# Tuning a minibinder against CheX

The target was the chemotaxis protein CheX from Loktanella.

Target sequence: MARTLTLPENLDTAVASFLLADLLAARGDALILDAVRCRNIGAICAQIIISAYHAWQADGHAFVLQGHAGIANDLTLLGLSDFVDALETQR

Starting binder: SILQEMYKEVAKMLKEMSPKEYKENMEKAWEEFNDAMIEIVEEDESLDEATKEELKQQALDDIEFIKELKKLVE

The predicted pose of the binder on its target:
């Protein structure tokens, strides 16, 4: 049973706690993060996604990020373009 | 920028870790990053004092949030 979480337009500090809570609630099965609506990402939400990737990897479940074109510039500024691109191709 | 390069180095190290290595090292790595951000902000003479205080408070809040992030790796 794979879940899909649709990420909000602004992945900033204001949503960080909600994003973490959603990820904790979704843990236990494969996950697709749908970033199609996203326009920006801040450092704390990026840290949350990196941490979730490792948690899903430790569980042995797929962790996929889809549609991150709208945050590609922010990811480049954070040095994460290669990491995030790898997540898209995992599934 | 100095902050971009610091984030790139931390992200590279964390990306290459196994889940067990990440669990053991993530808190220290992200805390060190945020501590360094505080120092860079404090030394930036182009920022007024209110802006410096706001940015430093944000980095301190992120350090506290790292403790919540540990829930994902435990």
């Amino acid at each position: 049973m794979a879940r899909t979480l649709t990420l909000p337009e602004n992945l900033d500090t204001a949503v960080a706690s909600f994003l973490l809570a959603d990820l904790l609630a979704a843990r236990g099965d494969a996950l697709i993060l749908d970033a199609v609506r996203c326009r920006n990402i801040g450092a704390i939400c990026a840290q949350i996604i990196i941490s979730a990737y490792h948690a899903w990897q430790a569980d042995g479940h797929a962790f996929v990020l889809q549609g991150h074109a709208g945050i590609a510039n922010d990811l480049t500024l954070l040095g994460l373009s290669d990491f995030v691109d790898a997540l898209e191709t995992q599934r | 920028s100095i902050l971009q390069e610091m984030y790139k180095e931390v992200a590279k190290m964390l990306k290459e870790m196994s889940p067990k290595e990440y669990k053991e090292n993530m808190e220290k790595a992200w805390e060190e990053f945020n501590d360094a951000m505080i120092e860079i902000v404090e030394e930036d003479e182009s920022l007024d004092e209110a802006t410096k205080e706001e940015l430093k408070q944000q980095a301190l809040d992120d350090i506290e949030f790292i403790k919540e992030l540990k829930k994902l790796v435990e």

All structures and binding outcomes here were computed, not measured.

## Trial 1: Positions 4 and 19

The binder received two mutations, Q to L at position 4 and P to I at position 19. Q4 had rested against target L77, and P19 against target Q57 and A58. The variant was predicted to lower affinity. It had no reliable docked arrangement, and neither mutation could be blamed individually.

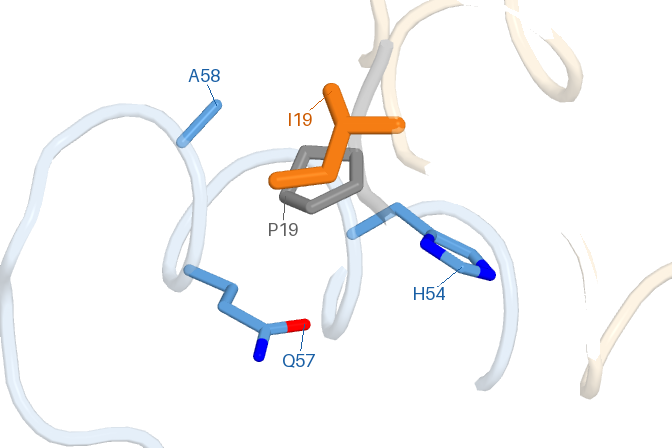
P to I at position 19 near target H54, Q57 and A58, with the old side chain gray, the new one orange and target residues blue. Each close-up shows one of several predicted models, with close polar atoms joined by dashes; only those that persist from model to model count as bonds in the text.

## Trial 2: Position 72

Next came L to S at position 72. This third-helix leucine had nestled among target L20, L24, S51 and A52, with a backbone hydrogen bond to R27. The sequence containing serine was predicted to bind far more loosely, and its placement became uncertain. A small polar side chain probably left this greasy patch unfilled.

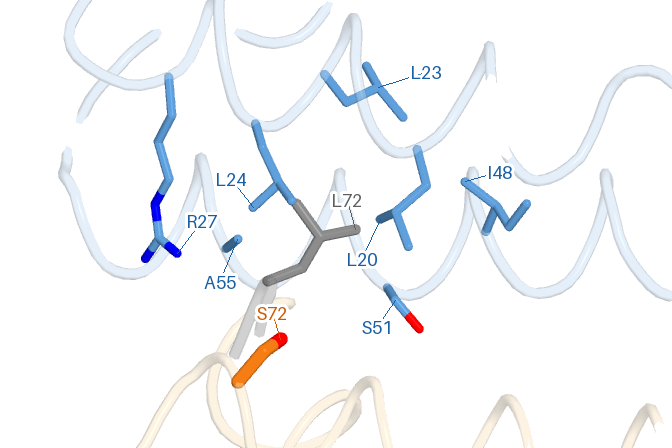
L to S at position 72, overlaid on the earlier pose near target L20, L24 and S51.

## Trial 3: Position 22

The mutation was Y to N at position 22, in the second helix. Tyrosine had lain against target I50, S51 and H54 and hydrogen-bonded to S51. The binder was now expected to bind much less readily, with no convincing pose. Asparagine can form hydrogen bonds, but likely lacked the ring's reach and surface.

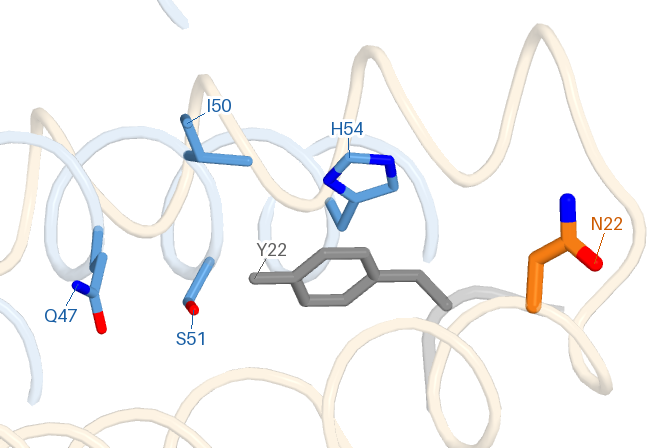
Y to N at position 22, overlaid on the earlier pose near target I50, S51 and H54.

## Trial 4: Position 11

This trial tested A to K at position 11, where the first helix had touched target L80. The variant was predicted to enhance affinity and became the baseline.

The lysine only grazed target D82. Binder L72 picked up target L23, while binder K8 left target G79 and binder L14 lost its backbone hydrogen bond to target H54. A favorable charge near D82 may have helped, but the contacts offered no clear explanation.

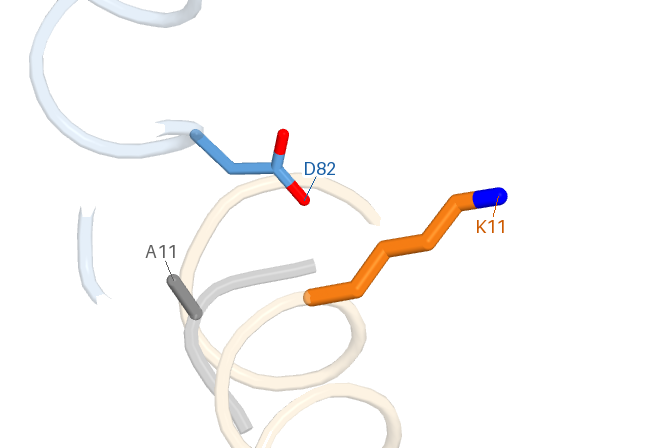
A to K at position 11 near target D82, with the old binder overlaid on the new pose.

## Trial 5: Position 11

The lysine that grazed target D82 was replaced next: K to N at position 11. This sequence bound more loosely in the prediction, so lysine stayed.

Asparagine hydrogen-bonded to target Q47 and the backbone of L78, and touched L80, while binder W30 lost target I50. Perhaps the new bonds did not repay the cost of taking a polar group out of water beside leucines.

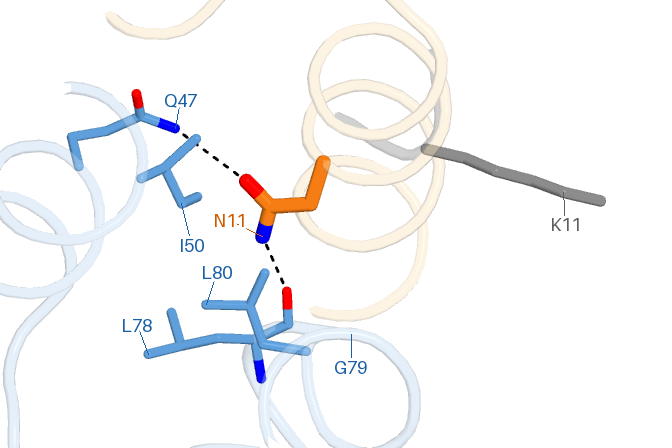
K to N at position 11 near target Q47, L78 and L80, with the old binder overlaid on the new pose.

## Trial 6: Position 69

The mutation was L to I at position 69, where the third helix had met target Q47 and I48. The binder was now expected to bind more readily, and this variant became the baseline.

Isoleucine kept target I48 and traded Q47 for I44. Branching closer to the backbone may have fitted the same hydrophobic bulk better against those target isoleucines.

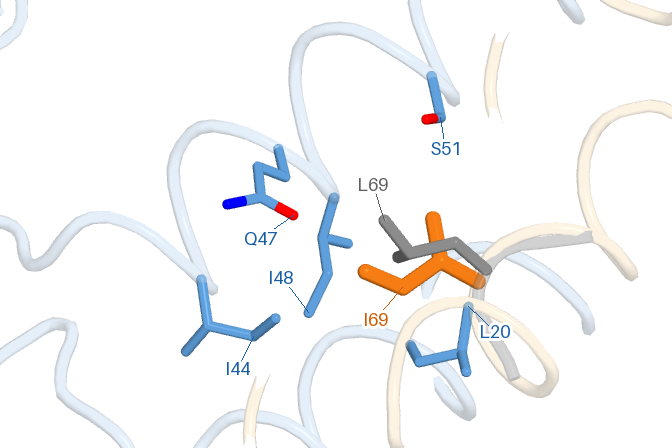
L to I at position 69 near target I44, Q47 and I48.

## Trial 7: Positions 65 and 71

This trial paired F to D at position 65 with K to Y at position 71. F65 had covered target A16, S17, L20 and I44, and K71 had leaned on target L24. Predicted affinity fell sharply, and no dependable pose emerged. Putting a charge on a largely nonpolar patch was a plausible cause, though the tyrosine's effect could not be separated.

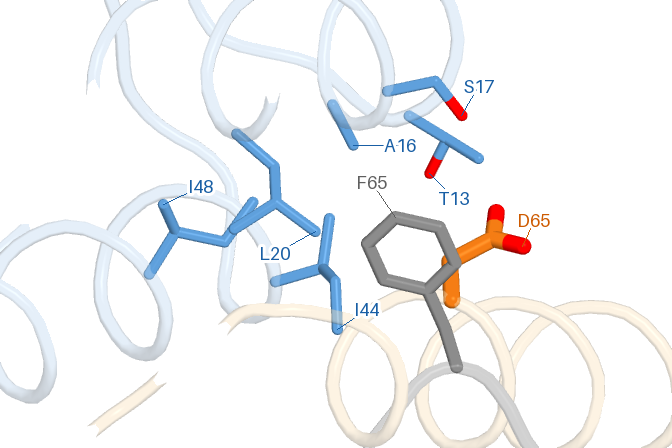
F to D at position 65, overlaid on the earlier pose near target A16, S17, L20 and I44.

## Trial 8: Position 22

Y to K at position 22 replaced the tyrosine that contacted target I50, S51 and H54. The resulting sequence was predicted to bind far more loosely and could not be placed with confidence. Lysine has length, but its flexible, charged chain was probably a poor substitute for a flat ring.

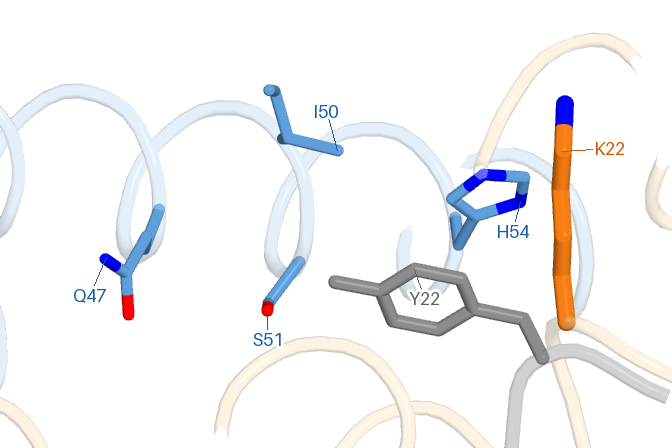
Y to K at position 22, overlaid on the earlier pose near target I50, S51 and H54.

## Trial 9: Position 58

Next was Q to N at position 58, a third-helix residue that had hydrogen-bonded to target T13. The binder was now expected to bind less readily. Asparagine made no consistent target contact, suggesting that the same amide on a shorter arm could not span the gap.

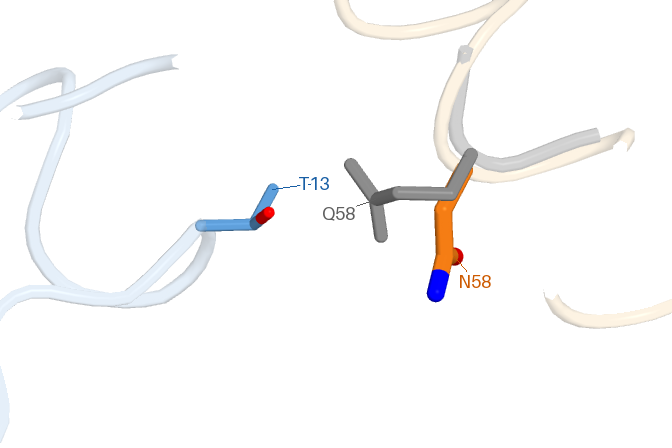
Q to N at position 58 near target T13.

## Trial 10: Position 22

Y to F at position 22 removed only the hydroxyl from the residue that lay on target I50, S51 and H54. The variant was predicted to lower affinity greatly, with no trustworthy pose. Since the ring remained, the likely loss was the hydrogen bond to target S51. Together with asparagine and lysine, this suggested that the site needed a hydroxyl held in place by a ring.

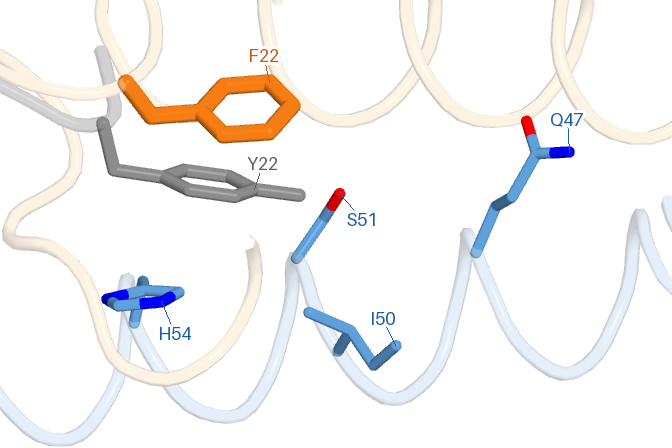
Y to F at position 22, overlaid on the earlier pose near target I50, S51 and H54.

## Trial 11: Position 33

The mutation was F to M at position 33, in the second helix. Phenylalanine had only brushed target A43, Q47 and L78. The methionine sequence bound more loosely in the prediction, retaining just a faint contact with target Q47. Such light contacts explained little, though the rigid ring may have braced neighboring binder residues.

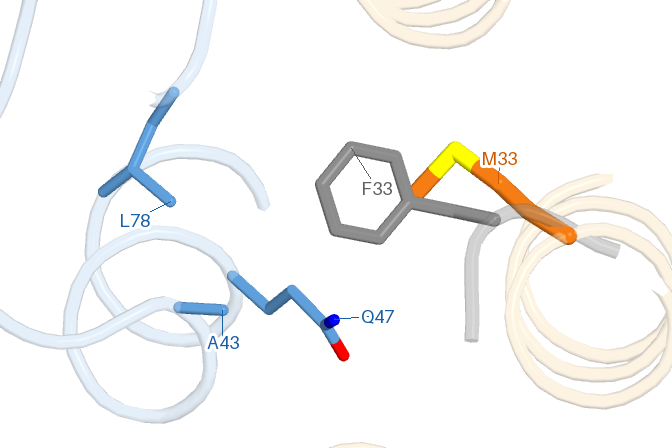
F to M at position 33 near target A43, Q47 and L78.

## Trial 12: Position 72

L to F at position 72 enlarged the residue lying among target L20, L23, L24, S51 and A52. The binder was now expected to bind less readily.

The ring reached target A55 and W56 and the backbone bond to R27 survived, but contact with S51 went, and binder K71 lost target L24. With serine also disfavored, the site seemed to prefer leucine's size and shape.

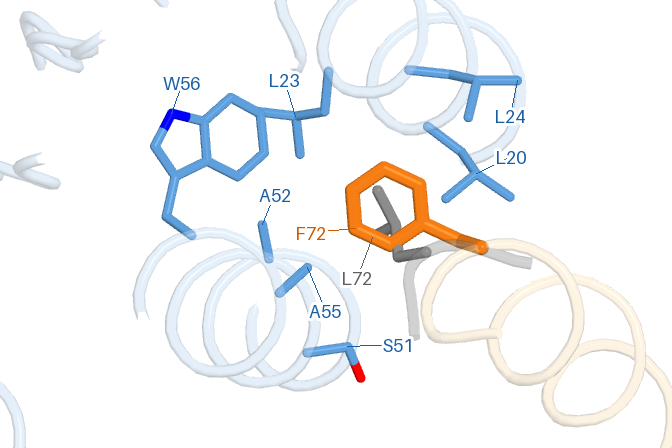
L to F at position 72 near target L20, L23, L24, A55 and W56.

## Trial 13: Position 69

I to W at position 69 replaced the residue resting on target I44 and I48. The variant was predicted to lower affinity steeply, and its docking became uncertain. Tryptophan was probably too bulky for a space that had accommodated leucine and isoleucine.

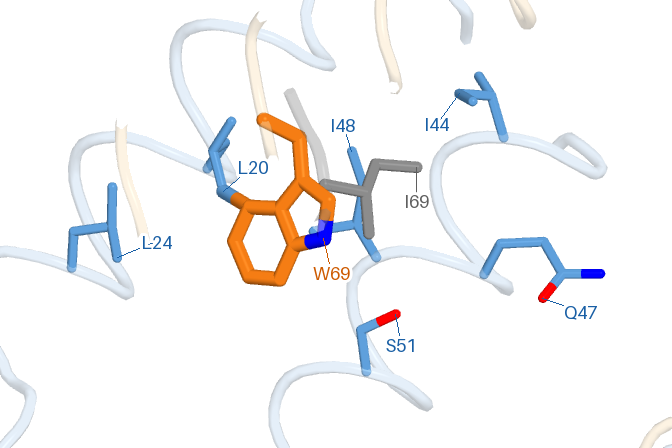
I to W at position 69, overlaid on the earlier pose near target I44, Q47 and I48.

## Trial 14: Position 14

The mutation was L to F at position 14, where the first helix had touched target I50 and F83. The sequence was predicted to bind about as tightly as the baseline, which kept leucine.

Phenylalanine held on to target F83, left I50 and reached Y53, D82 and A86. The old and new packing apparently had similar value.

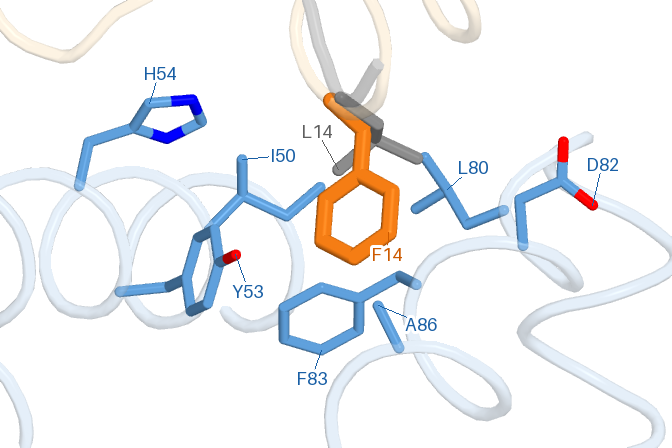
L to F at position 14 near target I50, Y53, D82, F83 and A86.

## Trial 15: Position 13

Next came M to T at position 13, which had formed a backbone hydrogen bond to target H54. The binder was now expected to bind less readily.

Threonine had no lasting target contact, although binder K11 gained a salt bridge to target D82. Threonine suits helices less well than methionine and may have shifted the backbone.

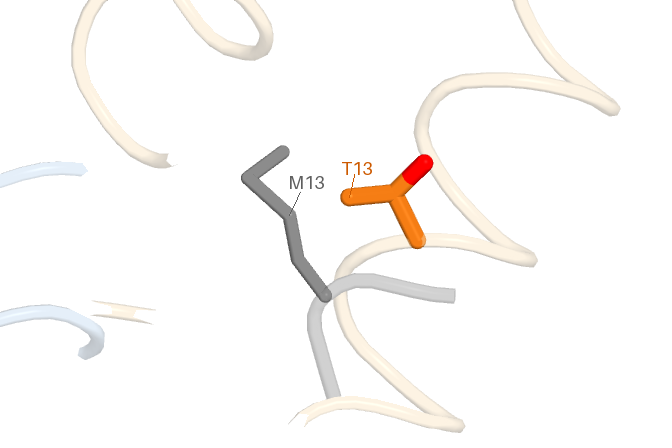
M to T at position 13, with no target residue close enough to draw.

## Trial 16: Position 62

D to N at position 62 neutralized a third-helix residue lying against target I44. The variant was predicted to lower affinity.

Asparagine still touched target I44, and binder N34 and I69 both gained contact with target Q47, the former through a hydrogen bond. These contacts did not account for the decline.

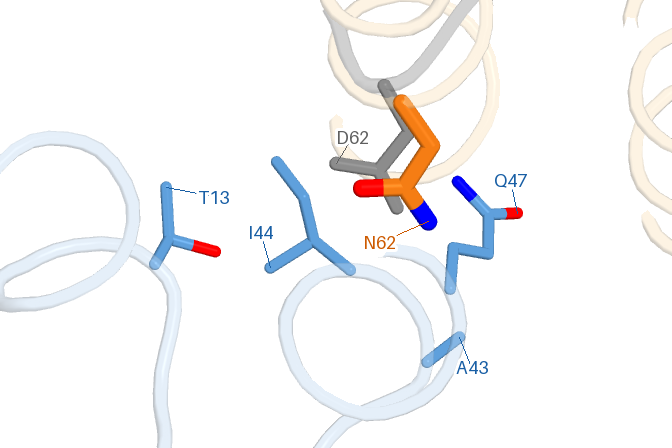
D to N at position 62 near target I44 and Q47.

## Trial 17: Positions 11 and 15

This trial combined K to F at position 11 with K to V at position 15. In the current baseline, K11 had no consistent target contact and K15 lay against target D82. The sequence containing both was predicted to bind more tightly and became the baseline.

F11 settled among target A43, A46, Q47, I50, L78 and L80, while V15 met target I50 and F83. Binder W30 lost target I50 but hydrogen-bonded to Q47, and binder D62 left target I44. Covering this mostly hydrophobic surface probably drove the gain, though neither mutation was tested alone.

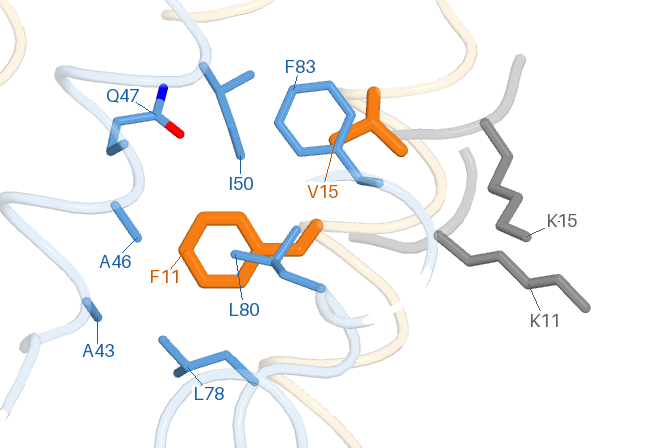
K to F at position 11 and K to V at position 15 near target I50, L78, L80 and F83, with the old binder overlaid on the new pose.

## Trial 18: Position 66

The mutation was I to A at position 66, a third-helix residue that had skimmed target I44 and Q47. The binder was now expected to bind more readily, and alanine was kept.

It only grazed target Q47, while binder F65 lost target S17 and binder I69 lost target I44. The contacts did not explain the gain, though alanine may have eased crowding or stabilized the helix.

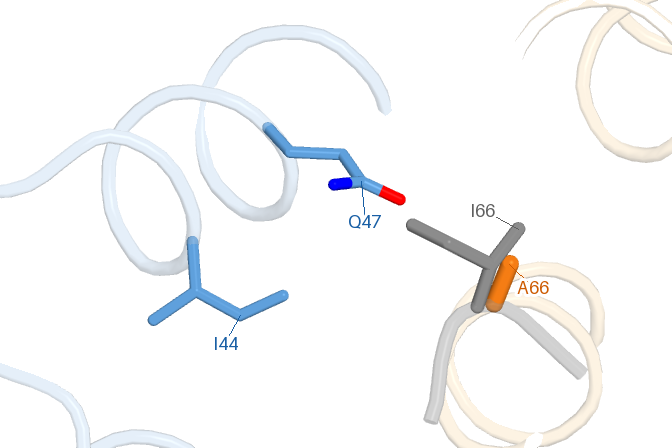
I to A at position 66 near target I44 and Q47.

## What CheX wants from a binder

The best design came from trial 18 and carried F11, V15, A66 and I69. It had a confidently modelled interface and was predicted to bind far better than the start.

Final binder: SILQEMYKEVFKMLVEMSPKEYKENMEKAWEEFNDAMIEIVEEDESLDEATKEELKQQALDDIEFAKEIKKLVE

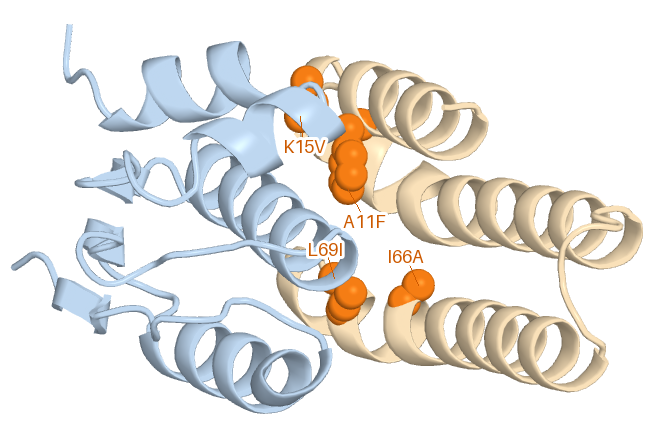
The final complex, with the target pale blue, the binder pale orange and side chains that differ from the start as orange spheres.

The predictions favored hydrophobic side chains sized to their sites. On the binder's third helix, that meant L72 against target L20, L23 and L24, and I69 against target I48, with a small alanine at 66. F65, over target A16, I44 and I48, also looked worth keeping, though it was only changed in a pair. On the first helix, F11 and V15 were favored together over the patch around target I50, L78, L80 and F83, while position 14 accepted leucine or phenylalanine.

The clearest polar preference was binder Y22, whose ring lay on target I50 and H54 and whose hydroxyl appeared to anchor it to S51. The predictions also favored keeping binder M13, F33, Q58 and D62. They argued against replacing Y22, putting a small polar residue at 72, or forcing large rings into 69 and 72. Extra contacts alone were no guarantee of better predicted binding.